# Editing a minibinder against the Fic/DOC family protein of Lederbergia ruris

Target sequence: MDFKDPYCYPNTNVLINKLDIRDQDTLHKQEGQYVGLAMLELFNNPIKGSFDYKHLQEIHEYLFQDVYEWAGETRTVSMTKYYPELDDVKSFAYPEYIESYINGVFDELANENYLKKIKDVPKFAKRLAYYMSEVNAVHPFREGNGRTQREFFRCLALENGFVLDWSKVDEKELTKARAMSIDDPMYLGLLIEECLKKLR

Starting binder: SFSLSFTADDGDDDFTVEIDGKTYNKEEMIDFADEYLSDPDLDDDDLRVRAIRALLALIRSGNYYDSFKITIE

The predicted pose of the binder on its target:
Amino acid sequence: MDFKDPYCYPNTNVLINKLDIRDQDTLHKQEGQYVGLAMLELFNNPIKGSFDYKHLQEIHEYLFQDVYEWAGETRTVSMTKYYPELDDVKSFAYPEYIESYINGVFDELANENYLKKIKDVPKFAKRLAYYMSEVNAVHPFREGNGRTQREFFRCLALENGFVLDWSKVDEKELTKARAMSIDDPMYLGLLIEECLKKLR
Amino acid sequence: SFSLSFTADDGDDDFTVEIDGKTYNKEEMIDFADEYLSDPDLDDDDLRVRAIRALLALIRSGNYYDSFKITIE
Repeated sequence: MDFKDPYCYPNTNVLINKLDIRDQDTLHKQEGQYVGLAMLELFNNPIKGSFDYKHLQEIHEYLFQDVYEWAGETRTVSMTKYYPELDDVKSFAYPEYIESYINGVFDELANENYLKKIKDVPKFAKRLAYYMSEVNAVHPFREGNGRTQREFFRCLALENGFVLDWSKVDEKELTKARAMSIDDPMYLGLLIEECLKKLR
Repeated sequence: SFSLSFTADDGDDDFTVEIDGKTYNKEEMIDFADEYLSDPDLDDDDLRVRAIRALLALIRSGNYYDSFKITIE
């Protein structure tokens, strides 16, 4: 027995879930259905909050509450991810430091007045990419970090008078850009800029 | 199964919806949703009910600049 992941069914890589699904492809499909519906529900009725870790957790809980018992909860295991398109392994924050790191990121956002001073689209995109990359480097949830980040930063952009339309970029390119952003958020910033426009 | 897709027209306030192979415009979709949701015995936790409610809210809001597809099995 190499690794015992408390999030997975014994001797598998399948996440324990409320649907009692033991097949990875079936879980992936069903998770997508529930989360896709939840994201549609938030589109015109977003979760209101203070753009802090609690707000990020509330979004994650809403998106994943039908699928995972741990929806909205900080992960308790270390995580790494191999990115074949980069031929690289990215390591995320150690569990015991997640909350101190993520609260530090959101304190910085608060000190920058939630980006409310920034009217310039390229500059807003660069700052949004910075915060999104910092949250992604922490990676506070066992799964669903990407979709939760997209909704959180869509809400933050909208609060600042920007429409952030994630449908304008390929999902695989966004995943690659988020992986690269652990080292350098420039590419993520360019993709975000393509997705932004002023509300008026 | 239940398949729903929503396609927003770029630059317009128009869209199309496809439910199980049948295409609906705005007026047809509102009529369908109002009829579907009129059943007093509906299960509010049914994913089809939730999807149709969310779609109706989106259509009535006028804030639709994304396309999406949902399949419920």

All structures and outcomes here were predicted by computer, and none was confirmed by experiment.

## Ala54→Lys/Tyr65→Thr

Swapped into the starting binder, Ala54→Lys/Tyr65→Thr severely impaired predicted binding, so the start remained the parent. Ala54, in the binder's second helix, had rested on target Leu40, while Tyr65, in the following loop, lay against target Phe43, Val163 and Asp165. The edited binder could not be placed reliably. A long, charged side chain on a greasy surface could have been responsible, as could the loss of the aromatic ring.

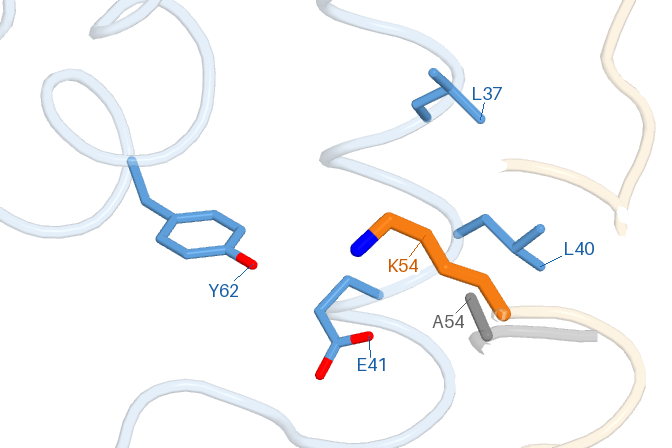
Ala54→Lys near target Leu37, Leu40 and Glu41, with the old side chain gray, the new one orange and target residues blue. Dashes in these pictures mark polar contacts in a single prediction; some don't hold up in repeat predictions, and the text doesn't count them.

## Glu35→Asp/Asp66→Gln

With Glu35→Asp/Asp66→Gln in the binder, predicted affinity rose, and this design became the parent. Position 35, in the first helix, had no lasting contact with the target in either form. In the loop, binder Asp66 had sat close to the like charge of target Asp165, whereas the neutral Gln packed against target Phe43. Relief of repulsion seemed the likeliest explanation, though the edits were not separated. The gain came despite a lost salt bridge between binder Glu73 and target Lys29.

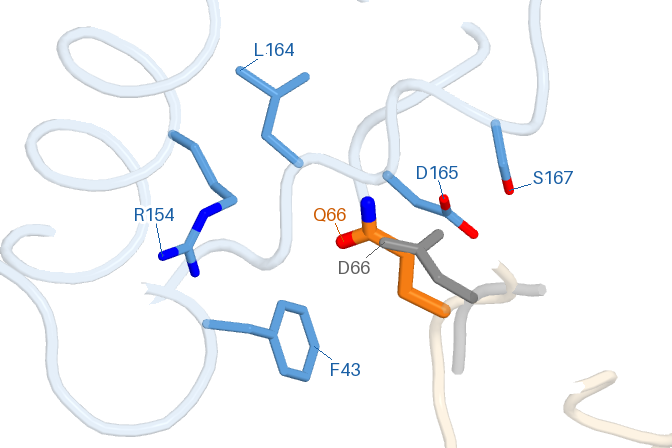
Asp66→Gln near target Phe43, Arg154 and Asp165.

## Gln66→Phe

Gln66→Phe left predicted binding about level with the parent, which was retained. The ring leaned on target Phe43, as the glutamine had. Extra hydrophobic bulk, without a new partner, apparently added little.

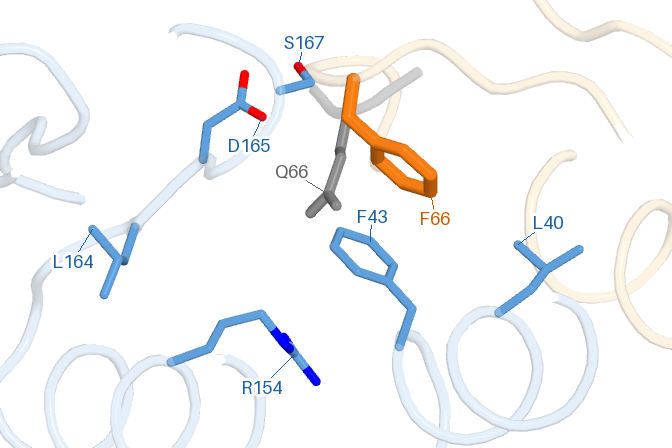
Gln66→Phe with target Phe43, Arg154, Leu164 and Asp165.

## Ser67→Thr

The Ser67→Thr variant's affinity was estimated to be close to the parent's, and the edit was not kept. This loop serine only grazed target Ser167, and threonine brushed both that residue and target Asp165. Elsewhere, binder Phe6 and Ile70 picked up target Leu40 and Gly36, respectively, while binder Tyr65 left target Phe43. There seemed to be room for an added methyl group, but no reward for it.

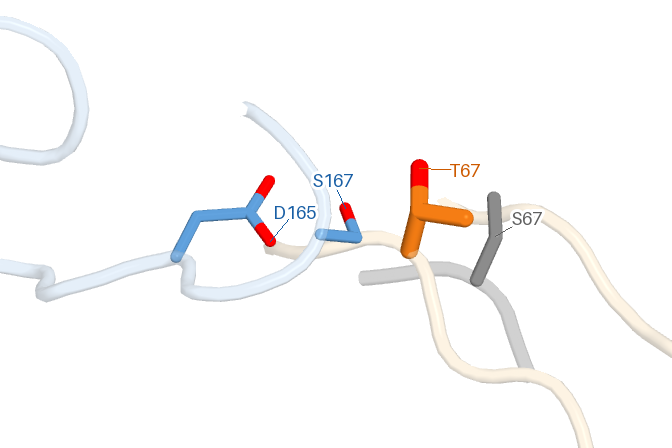
Ser67→Thr beside target Asp165 and Ser167.

## Asn63→Asp

On this prediction, Asn63→Asp made little difference to binding, and the parent stood. Asn63, in the same binder loop, had hydrogen-bonded to target Asn44, but the aspartate found no stable partner. Binder Tyr65 again came off target Phe43. Neither contact appeared essential, perhaps because an exposed hydrogen bond is readily replaced by water.

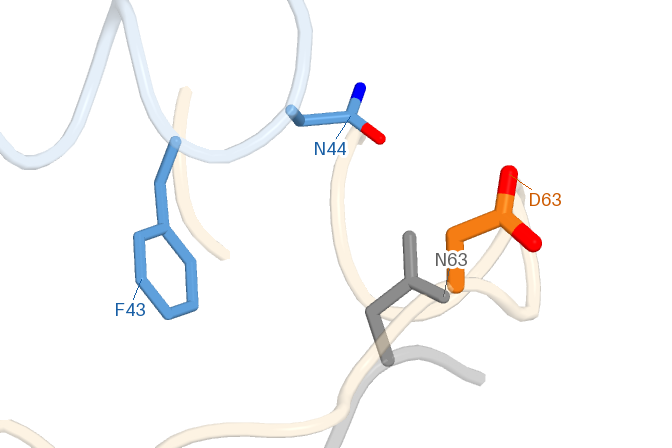
Asn63→Asp near target Phe43 and Asn44.

## Phe68→Val/Ile72→Ala

The Phe68→Val/Ile72→Ala variant was predicted to bind worse and was dropped. Both edits shortened side chains on the binder's fourth strand. Val68 still reached target Leu40, and position 72 skimmed target Gln33 before and after. Target Asn44 traded its hydrogen bond with binder Ser61 for one with the backbone of binder Ala54. The smaller residues may have covered the target less well or weakened the binder's own packing.

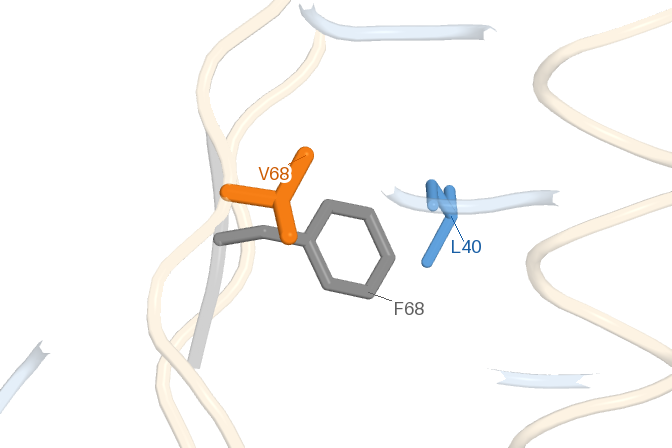
Phe68→Val against target Leu40.

## Leu55→Ile

Introduced into the parent, Leu55→Ile boosted predicted binding and was carried forward. The leucine, in the second helix, had made no consistent contact, and the isoleucine only just reached target Leu40. More happened around it: binder Phe68 gained target Phe43, binder Ile70 gained target Gly36, and the Ala54 backbone replaced Ser61 in bonding to target Asn44. I took the benefit to be indirect, with the branched side chain perhaps adjusting how helix and sheet sat on the target.

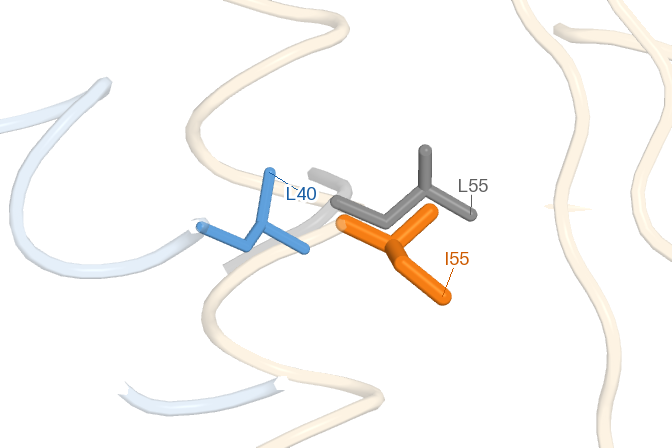
Leu55→Ile near target Leu40.

## Leu47→Tyr/Ala54→Val

When Leu47→Tyr/Ala54→Val went into the second helix, predicted affinity fell, so the parent stayed. Leu47 had touched target Tyr34 and Leu37, but tyrosine kept only Tyr34. Val54 spread over target Leu40, Glu41 and Asn44, without alanine's backbone hydrogen bond to Asn44. Binder Leu58 and Ile70 also gained packing, so more contact did not mean a better fit. Either enlarged side chain might have kept the helix from seating properly.

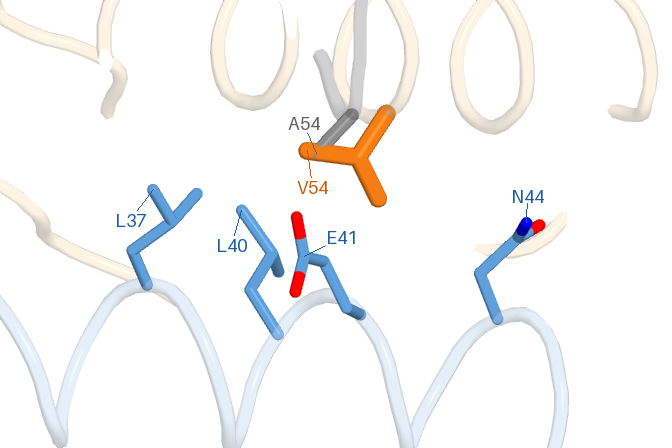
Ala54→Val among target Leu37, Leu40, Glu41 and Asn44.

## Gln66→Tyr

Gln66→Tyr raised predicted binding over the parent, and this design took its place. Glutamine had packed on target Phe43 and Asp165. Tyrosine kept both, extended to target Val163, Leu164 and Arg154, and hydrogen-bonded to the arginine. Binder Phe6 also settled onto target Leu40 and Phe43, while binder Ala54 gained target Glu41 and lost its bond to Asn44. Since phenylalanine had brought no gain in an earlier parent, the hydroxyl probably mattered, anchoring the ring in a partly greasy, partly polar site.

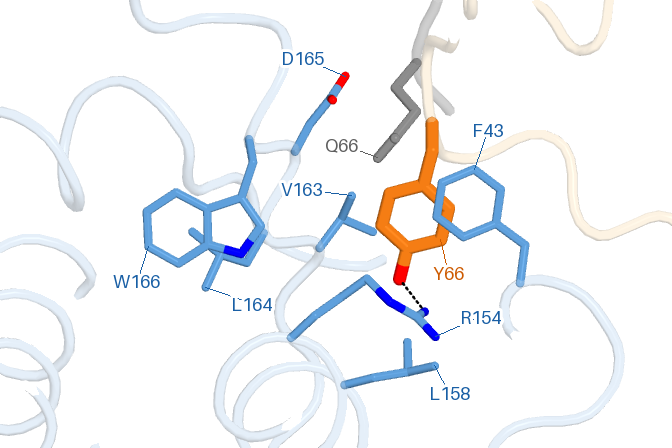
Gln66→Tyr with target Phe43, Arg154, Val163, Leu164 and Asp165.

## Thr71→Ser

The Thr71→Ser variant's affinity was estimated to be far below the parent's, and it was discarded. Either residue made only glancing contact with target Gln33, which did not explain the drop. The losses lay elsewhere: binder Phe6 left target Phe43, binder Leu47 left target Gln33, and the backbone of binder Ser67 lost a hydrogen bond to target Asp165. Threonine favors strands more than serine does, so it may have been steadying the fourth strand.

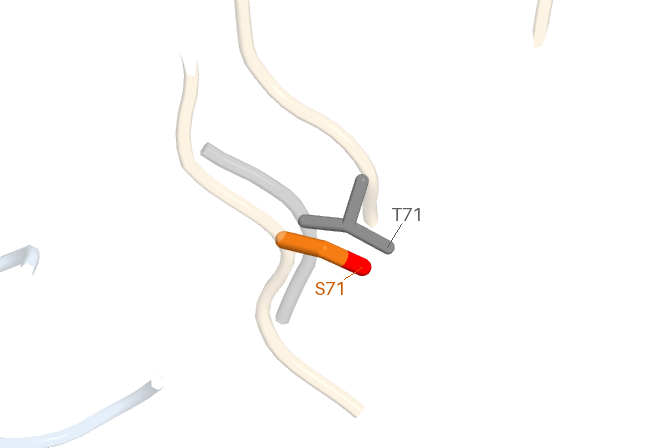
Thr71→Ser, with no target residue near enough to be drawn.

## Ser67→Arg/Phe68→Met

By this prediction, Ser67→Arg/Phe68→Met weakened binding, and neither edit was kept. The backbone hydrogen bond from binder position 67 moved from target Asp165 to Ser167. Met68 held target Leu40 and Phe43 but lacked the ring's contact with Gly36. Despite some gains nearby, binder Phe6 lost target Phe43, and binder Leu47 lost target Gln33 and Leu37. A shifted loop or poorer coverage by the flexible methionine could each have contributed.

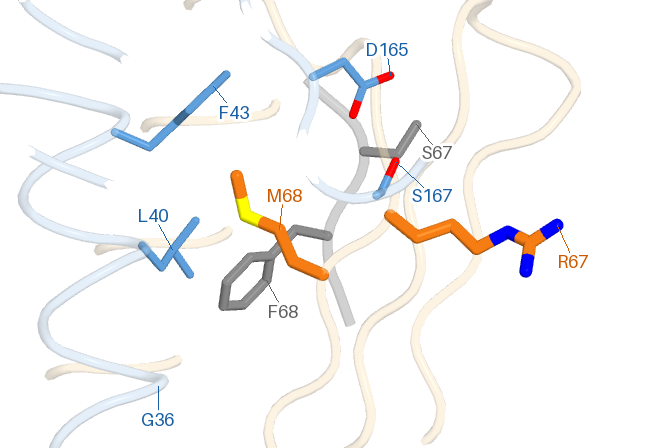
Ser67→Arg/Phe68→Met with target Gly36, Leu40, Phe43, Asp165 and Ser167.

## Leu58→His/Tyr66→Asn

The Leu58→His/Tyr66→Asn variant was set aside as a weaker predicted binder. In the second helix, Leu58 had packed on target Phe43 and Asn44; histidine lay on Leu40 and Phe43 and hydrogen-bonded to Asn44. Asn66 retained target Phe43 and Asp165 but no longer reached Arg154, Val163 or Leu164. That surrendered what tyrosine had added and plausibly explained the decline, although the histidine's share was unknown.

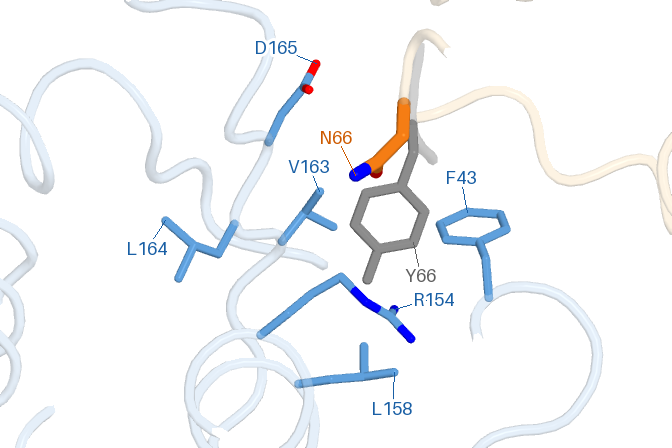
Tyr66→Asn near target Phe43, Arg154, Val163, Leu164 and Asp165.

## Ser67→Trp

Placed in the parent, Ser67→Trp sharply impaired predicted binding and was rejected. The indole packed on target Ser167, but the backbone hydrogen bond to target Asp165 disappeared. Binder Phe6, Leu47 and Ala54 also lost target Phe43, Gln33 and Glu41, respectively. With threonine tolerated earlier and arginine part of a weaker design, this loop position seemed to need a small residue to lie close to the target.

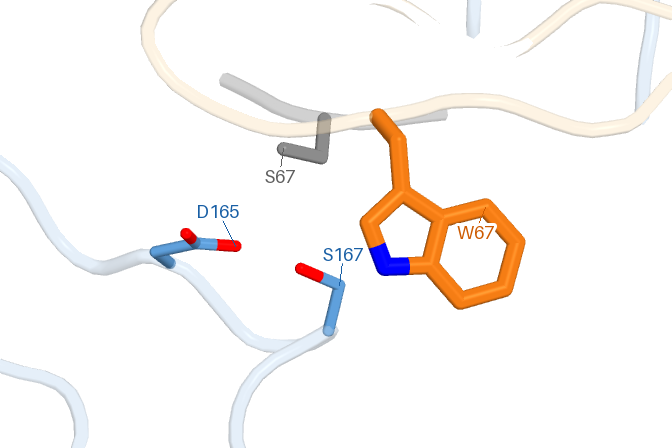
Ser67→Trp beside target Asp165 and Ser167.

## Ile55→Phe/Tyr65→Phe

With Ile55→Phe/Tyr65→Phe in the binder, predicted affinity fell steeply, and the parent was retained. Phe55 packed on target Leu40, as the parent's isoleucine had. Tyr65 had rested on target Val163 and Leu199, whereas Phe65 merely brushed Phe43 and Asp165. Binder Phe6 also came away from target Leu40 and Phe43. The missing hydroxyl may have let the loop ring wander, or the bulk at 55 may have displaced its neighbors.

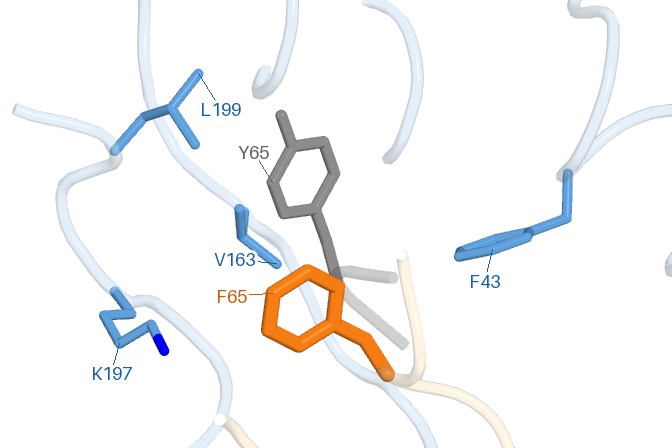
Tyr65→Phe with target Phe43, Val163, Lys197 and Leu199.

## Lys22→Glu/Asp34→Glu

Lys22→Glu/Asp34→Glu put predicted binding above the parent's, making this design the new parent. Neither position, on the binder's third strand and first helix respectively, held a contact with the target before or after. Binder Glu73 gained packing on target Lys29, and binder Leu58 lost target Asn44. These small shifts did not explain the gain. The more negative charge, or glutamate's greater liking for helices than aspartate's, might have helped.

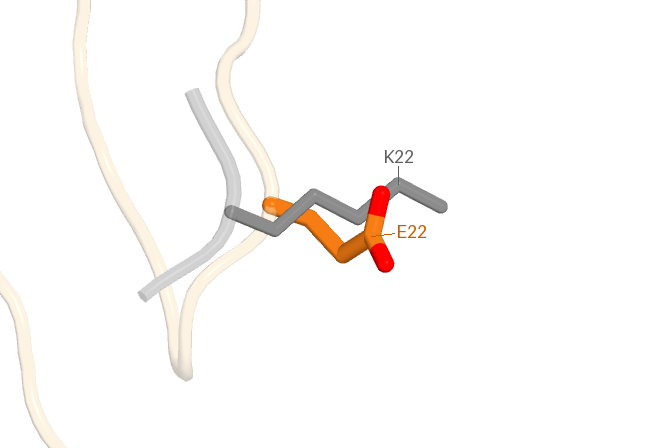
Lys22→Glu, with no target residue close enough to appear.

## Ile70→His

The Ile70→His variant's affinity was estimated to be much lower than the parent's, and the edit was not adopted. From the fourth strand, isoleucine had covered target Gly36 and Leu37. Histidine packed on target Gln33 and Gly36 and hydrogen-bonded to the Gln33 backbone, but gave up Leu37. The new polar bond apparently could not repay the loss of a snug aliphatic contact.

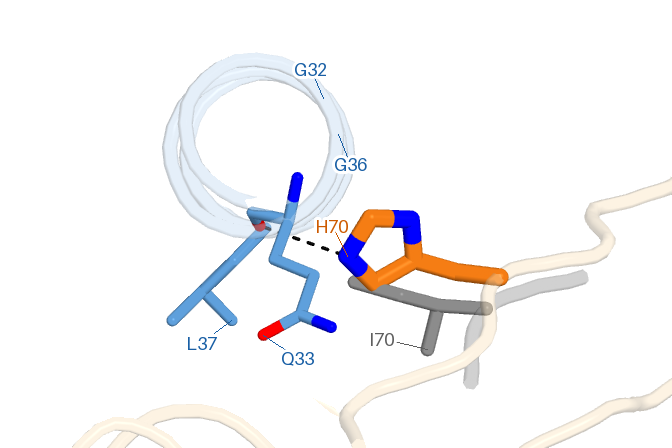
Ile70→His against target Gly32, Gln33, Gly36 and Leu37.

## Tyr66→Phe/Ile72→Thr

On this prediction, Tyr66→Phe/Ile72→Thr made binding far weaker, so the parent stood. Without its hydroxyl, the binder's ring at 66 lost the hydrogen bond to target Arg154 and its packing on Arg154, Val163, Leu164 and Asp165, lying instead on Leu40 and Phe43. Thr72 packed on target Gln33, which isoleucine had only skimmed. The result fitted an anchoring role for the hydroxyl, though the strand edit could also have contributed.

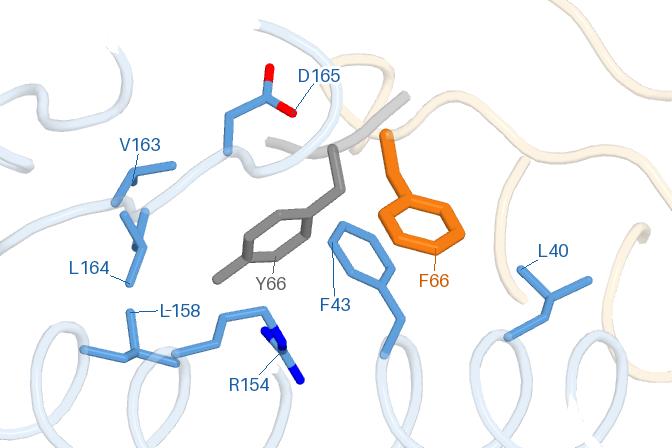
Tyr66→Phe with target Leu40, Phe43, Arg154, Val163, Leu164 and Asp165.

## The final design

The best design carried Lys22→Glu/Asp34→Glu/Glu35→Asp/Leu55→Ile/Asp66→Tyr, the last by way of glutamine. It was predicted to bind far better than the start, with a confidently modelled interface.

Final binder: SFSLSFTADDGDDDFTVEIDGETYNKEEMIDFAEDYLSDPDLDDDDLRVRAIRAILALIRSGNYYYSFKITIE

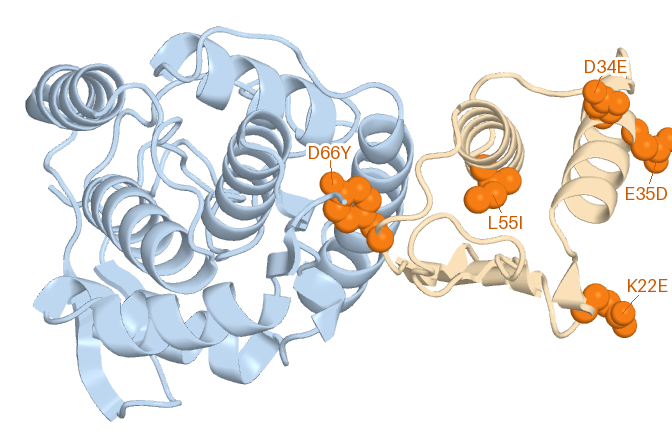
The final complex, with the target pale blue, the binder pale orange and side chains that differ from the start as orange spheres.

## What the target wants from a binder

The predictions favored hydrophobic cover for the target's helical face at Tyr34, Gly36, Leu37, Leu40 and Phe43, supplied by binder Phe6, Leu47, Ala54, Leu58, Phe68 and Ile70. Isoleucine beat leucine at 55 and histidine at 70. Paired edits hinted that 54 should stay small and 68 aromatic.

The clearest preference was for tyrosine at binder position 66, packing between target Phe43 and the Val163–Asp165 segment while hydrogen-bonding to Arg154. Beside it, the predictions favored a small residue at 67 and, less certainly, tyrosine at 65 against target Val163 and Leu199.

Polar contacts completed the modelled interface. Binder Arg50 formed salt bridges with the target's Glu41 and Asp66, binder Asp10 with target Lys197, and binder Glu73 with target Lys29. Binder Ser61 and Asn63 hydrogen-bonded to target Asn44, though each bond could be lost without an evident penalty.

The predictions argued against bulk at binder position 67, a polar ring at 70, serine in place of Thr71 and, probably, an acid facing target Asp165. They rewarded close fit over added contacts, and they were sensitive even to residues that hardly met the target.